# Single-residue changes in a nanobody designed against a DHHA1 domain-containing protein

The target was a DHHA1 domain-containing protein from the human gut metagenome.

Target sequence: MLRNAFEYEIDGHKCLCLNTPYGNSRVFNDKFDEYPMVCKFSYTGLHTWRYTFYSSEKHPDSVDVSVIAKKLGGGGHRSAAGVTLSYNLFEHNS

Starting nanobody, numbered sequentially along the chain: DVQLQESGGGLVQAGGSLRLSCAASGSTISRYLVGWWRQAPGKEREFVARIDPNGDTLLADSVKGRFTISIDSAENTLALQMNRLKPEDTAVYYCFAFRRRFYWGQGTQVTVSS

A model of the two together, with the target as the first chain:
Amino acid sequence: MLRNAFEYEIDGHKCLCLNTPYGNSRVFNDKFDEYPMVCKFSYTGLHTWRYTFYSSEKHPDSVDVSVIAKKLGGGGHRSAAGVTLSYNLFEHNS
Amino acid sequence: DVQLQESGGGLVQAGGSLRLSCAASGSTISRYLVGWWRQAPGKEREFVARIDPNGDTLLADSVKGRFTISIDSAENTLALQMNRLKPEDTAVYYCFAFRRRFYWGQGTQVTVSS
């Protein structure tokens, strides 16, 4: 499962990302507590991408993910928040 | 990195219109998710509108039908057209750009008098 996870940096925060439409923060298993935030994301059709951010209270630099999501037009609460965008944030195009 | 500079704020009567501009330098603005936030005195910052690199727009419910967000690629600027302004639209308006990191402008004051 986590073989396809990759590290990314969002607004200065290290983030473990996984492309899957299924599950919640538990898809990250033991890795969930090792990152200040994680992001599950997937294509939902019609040029839309869903992003769900999670953070663990166990991590010393845990992120308030609602702050990230709200800046992009989404919402949620401190430990779980989301946003829908029309593009893949993690695309390698520069 | 991108640098952002807002302009076009000012004092306007309720029911009036105002157009904000955000000039981008250092990079092409259409490569970013770009938008506007606002902060009224004593209140938390509020999402207003954004446009993503594919041109998809989202406006906050409080401004739908009244505000329009757009990009002028030739001028490398982001615009916010604000119509039918209300006193509750009074705030400092901040332009932002996002690509891995958030970049913010300095803000421009909009004051709507009743």

All structures and binding effects described here are computed predictions, not experimental findings.

## 1. R50Y

The R50Y form of the binder was predicted to grip the target far less tightly than the starting design, the first baseline. R50, in CDR2, had only grazed target L72, T84 and L85, yet with tyrosine there the binder could not be placed reliably. Such light contacts did not explain the loss, although a rigid ring may have fitted poorly where a flexible, charged chain had lain.

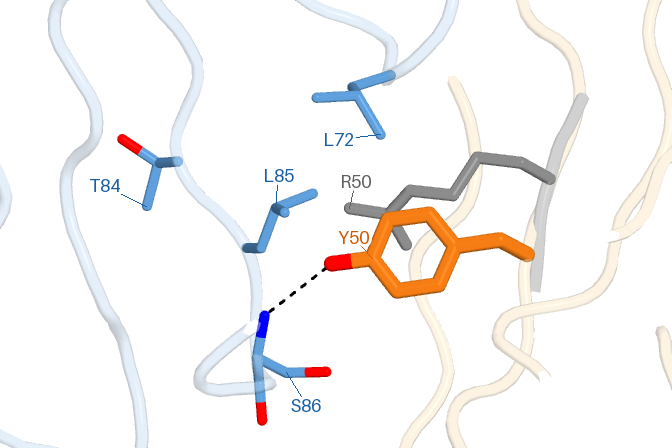
The R50Y change beside target L72, T84, L85 and S86, with the old side chain in gray, the new one in orange and target residues in blue. The close-ups each come from a single predicted structure, whose polar contacts are dashed; the description keeps to bonds found in a majority of the models.

## 2. D52E

Variant D52E had a higher predicted affinity than the baseline. In CDR2, D52 had hydrogen-bonded to target S86, including its backbone, and rested against S86 and Y87. Glutamate kept the backbone bond and the packing, and also reached target L85.

Elsewhere, binder W37 gained a hydrogen bond to the target K71 backbone, F47 met target L72 and D56 bonded to target S86, while L58 drew back from target G73. The extra methylene probably let the binder settle more snugly. D52E was carried forward as the baseline.

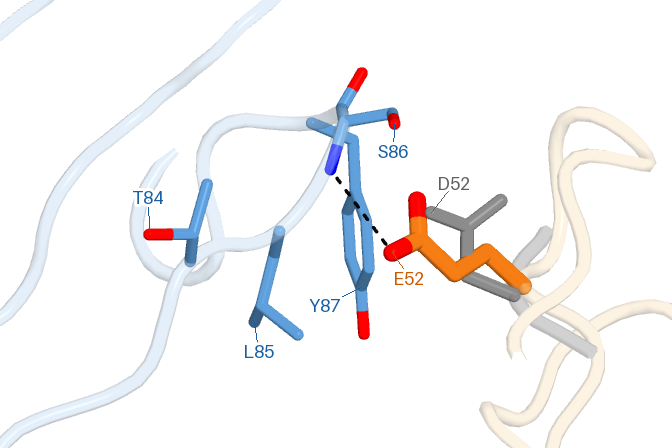
The D52E change with target T84, L85, S86 and Y87.

## 3. F96E

Against the baseline, F96E was predicted to make a much poorer binder. F96, at the start of CDR3, had only brushed target K71. Glutamate could in principle pair with that lysine, but the variant yielded no dependable complex. The ring may have supported the binder's own structure, a role that a charged group would fill badly.

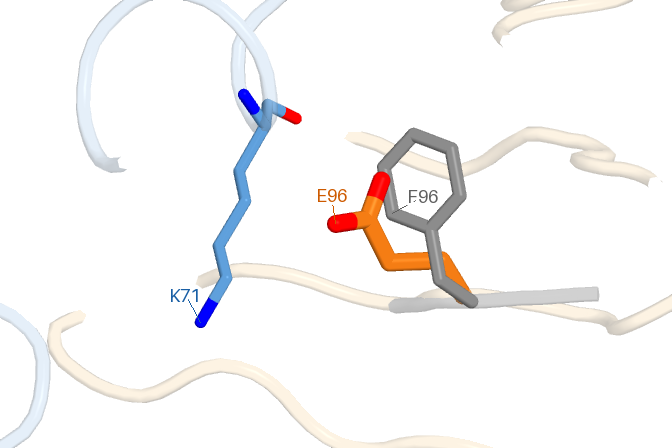
The F96E change near target K71.

## 4. L58F

For this binder, L58F was essentially neutral in its predicted effect on binding. L58, in CDR2, had made marginal contact with target G73, and phenylalanine made no consistent contact at all. The position apparently lay at the rim of the interface, where a larger hydrophobic group had little to bury. The baseline kept L58.

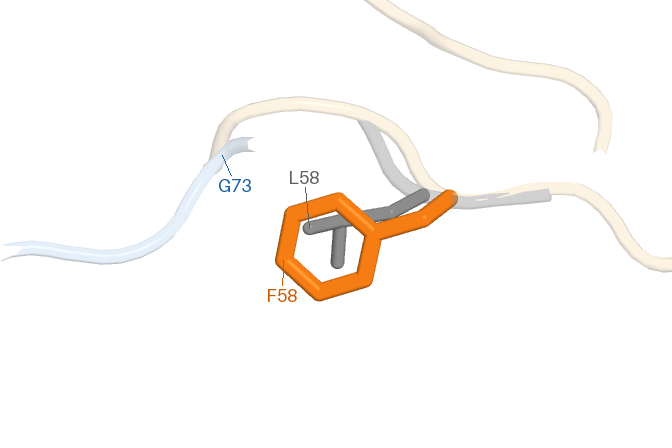
The L58F change near target G73.

## 5. F102W

For the F102W variant, the predicted strength of binding shrank. F102, in CDR3, had lain against target D11 and the helix residues K71 and L72, with a backbone hydrogen bond to D11. Tryptophan lost that bond but kept the packing and extended it to target I10 and I68, while binder L58 returned to target G73. Touching more residues did not mean fitting better, and the larger ring may have crowded the site.

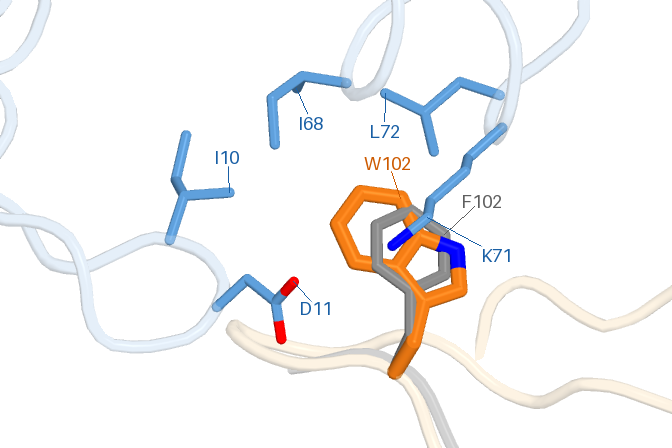
The F102W change among target I10, D11, I68, K71 and L72.

## 6. R101W

The R101W form was predicted to hold the target about as tightly as the baseline. R101, in CDR3, had formed a salt bridge with target E9 and leaned on target D11; tryptophan retained only the D11 contact. Either the salt bridge was worth little, as is common when water competes for the charges, or the ring made up for it. The change was not kept.

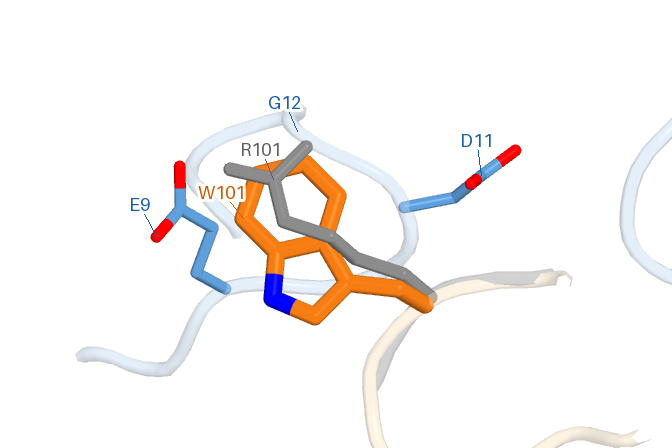
The R101W change with target E9, D11 and G12.

## 7. F98I

Variant F98I fell far below the baseline in predicted affinity. F98, in CDR3, had nestled against a hydrophobic cluster formed by target I10, L72 and L89. With isoleucine, no convincing bound arrangement emerged. Hydrophobic character alone was evidently insufficient, and the shorter, branched side chain probably could not span the cluster as the flat ring had.

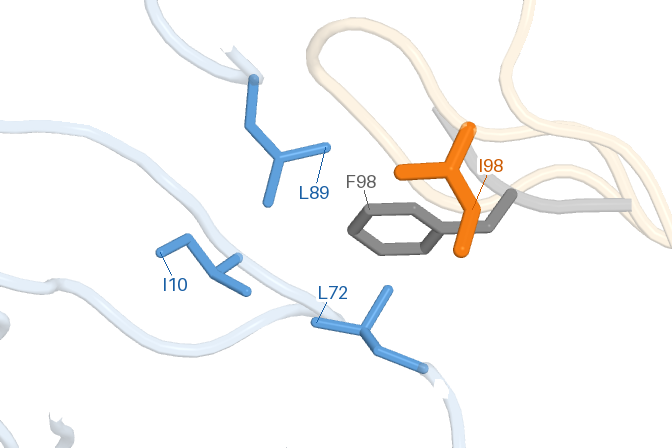
The F98I change facing target I10, L72 and L89.

## 8. R100F

Compared with the baseline, R100F was predicted to leave a poorer binder. Arginine and phenylalanine at this CDR3 position both packed against target Y8 and made a backbone-to-backbone hydrogen bond with target D11, so the contacts did not account for the decline. A flexible, positive side chain may have been better suited to the neighborhood of the acidic target residues E9 and D11.

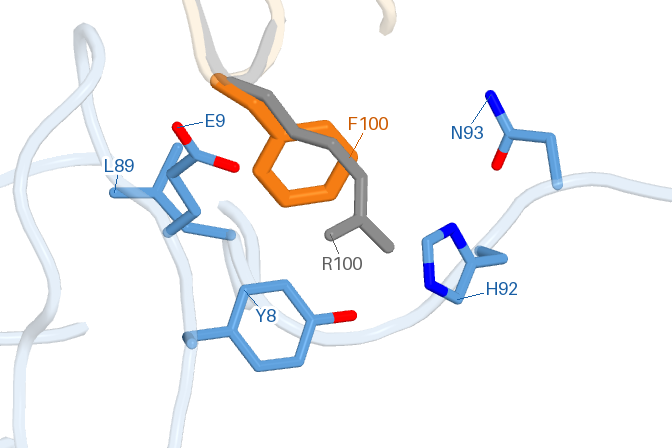
The R100F change with target Y8, E9, L89, H92 and N93.

## 9. F102Q

For this binder, F102Q severely hindered predicted binding. The baseline's contacts from F102 to target D11, K71 and L72 gave way to a complex too uncertain to interpret. Glutamine can form hydrogen bonds, but it probably could not replace a broad nonpolar face against the leucine and the hydrocarbon stem of the lysine.

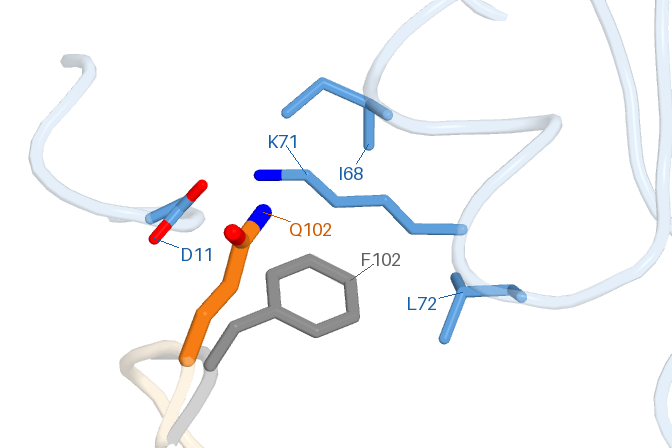
The F102Q variant laid onto the earlier design's pose, with target D11, I68, K71 and L72.

## 10. N54T

With N54T, the predicted strength of binding grew. N54, in CDR2, had hydrogen-bonded to the backbone of target S86, whereas threonine bonded to the serine's side chain. Binder D56 gave up its own bond to S86, and binder L33 lost contact with target Y87.

The gain therefore did not come from additional contacts. A compact hydroxyl-bearing residue may simply have been a better partner for the serine. N54T joined D52E in the new baseline.

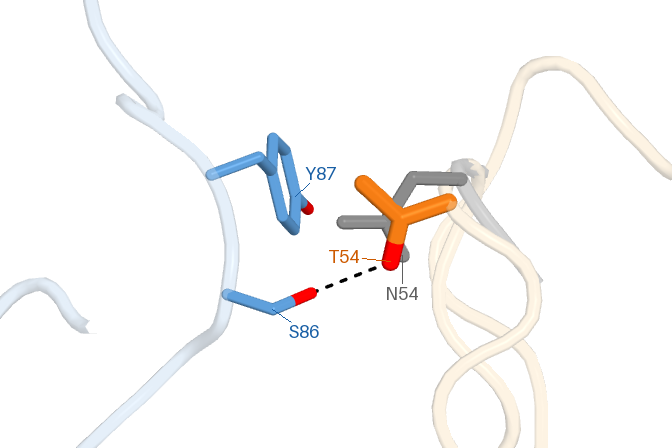
The N54T change beside target S86 and Y87.

## 11. F102L

The F102L form was predicted to grip the target much less tightly than the baseline. F102 had still been packed against target D11, K71 and L72, but with leucine the binder found no well-defined position. Since a larger aromatic, a polar and now an aliphatic replacement had all fared worse, the site appeared to favor both the size and the flatness of phenylalanine.

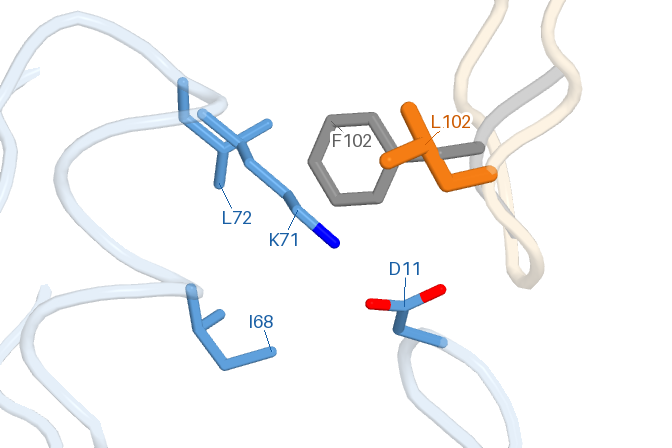
The F102L change with target D11, I68, K71 and L72.

## 12. E52D

Variant E52D, which restored the original aspartate while keeping T54, had a far lower predicted affinity than the baseline. E52 had hydrogen-bonded to the side chain and backbone of target S86 and packed along target L85, S86 and Y87. Aspartate kept only the Y87 contact.

Binder T54 also lost its bond to target S86, and binder R50 lost the hydrogen bonds it had by then formed with the backbones of target L72 and T84. Renewed contacts from binder L33 to target Y87 and from D56 to target S86 did not compensate. Aspartate had bonded to S86 when paired with N54, so positions 52 and 54 seemed coupled, with threonine relying on the reach of glutamate. E52 was retained.

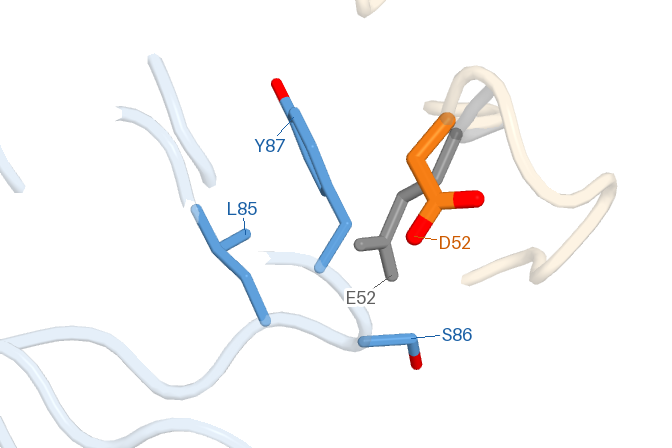
The E52D change along target L85, S86 and Y87.

## 13. F98Y

Against the baseline, F98Y was predicted to give a much poorer binder. Tyrosine still met target L72 and L89 but lost phenylalanine's contact with target I10, and binder F47 came away from L72. The added hydroxyl probably shifted the ring, as it would be costly to bury among nonpolar side chains. Together with F98I, this suggested that the site favored an aromatic ring without a polar tip.

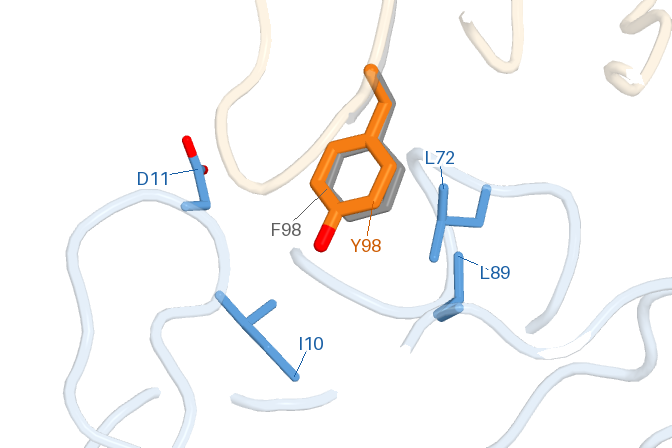
The F98Y change with target I10, D11, L72 and L89.

## 14. R99K

For this binder, R99K made no clear difference to predicted binding. R99, in CDR3, had hydrogen-bonded to the backbone of target N93, which lysine only skimmed; binder L33 meanwhile regained target Y87. The bond, near the end of the target chain, appeared dispensable, at least with the positive charge preserved. The baseline kept R99.

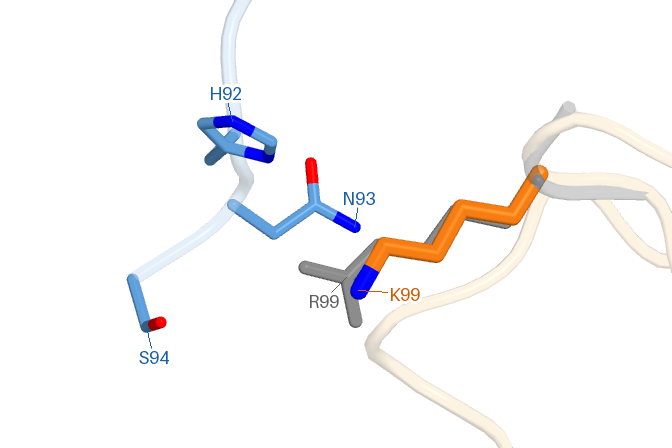
The R99K change near target H92, N93 and S94.

## 15. R100K

For the R100K variant, the predicted strength of binding persisted at about the baseline level. Like arginine, lysine packed against target Y8 and kept the backbone bond with target D11, and binder W37 picked up a contact with target K70. The contrast with R100F supported a preference for a long, positive side chain here. The change was not carried forward.

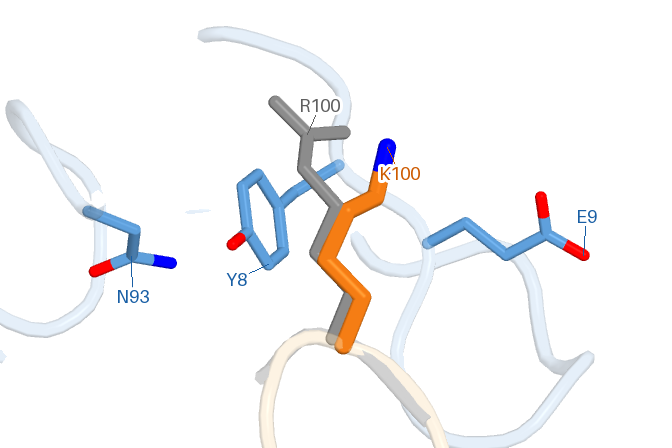
The R100K change with target Y8, E9 and N93.

## 16. L33G

The L33G form was predicted to hold the target far more weakly than the baseline. L33, in CDR1, had bridged target L72 and L85, and without its side chain no trustworthy complex could be modelled. Glycine probably left a gap between those leucines and may also have loosened the binder's backbone.

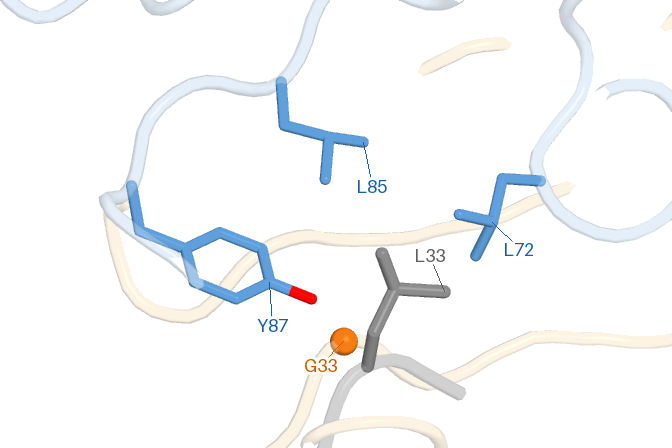
The L33G change facing target L72, L85 and Y87.

## The final design

The best design carried D52E and N54T. It was predicted to bind far better than the starting nanobody, and its interface was modelled with moderate confidence.

Final sequence: DVQLQESGGGLVQAGGSLRLSCAASGSTISRYLVGWWRQAPGKEREFVARIEPTGDTLLADSVKGRFTISIDSAENTLALQMNRLKPEDTAVYYCFAFRRRFYWGQGTQVTVSS

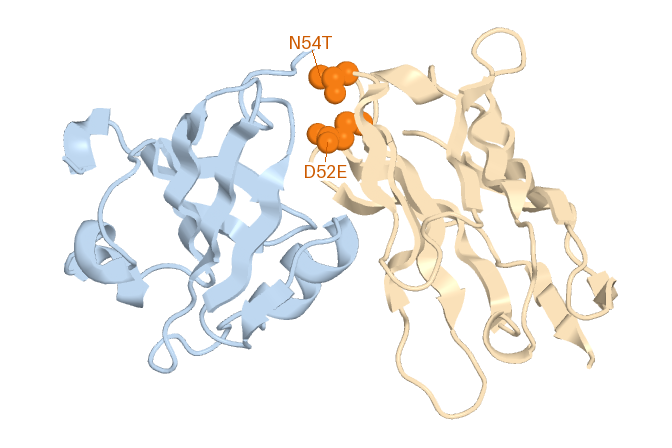
The final complex, with the target in pale blue, the binder in pale orange and the side chains that differ from the start as orange spheres.

## What this target wants from a binder

The predictions favored a closely fitted hydrophobic core around target L72. Binder F98 covered target I10, L72 and L89, F102 lay against target D11, K71 and L72, and L33 joined target L72 to L85. Phenylalanine outperformed every replacement tried at 98 and 102. Binder W37, F47 and W104 added framework contacts along target K71 to G73, but were never varied.

Beside this core, the predictions favored polar partners for target S86: glutamate at binder position 52, together with threonine at 54. Binder R50 bonded to the backbones of target L72 and T84, and both it and F96 appeared worth preserving, although each had looked marginal when it was changed.

The rim was more forgiving, accepting phenylalanine at binder position 58, lysine at 99 or 100 and tryptophan at 101, each without predicted gain. The predictions argued against rings at 50 and 100, an acid at 96, aspartate at 52 alongside T54, and loss of the side chain at 33. They also disfavored any smaller, bulkier or more polar substitute tried for F98 or F102.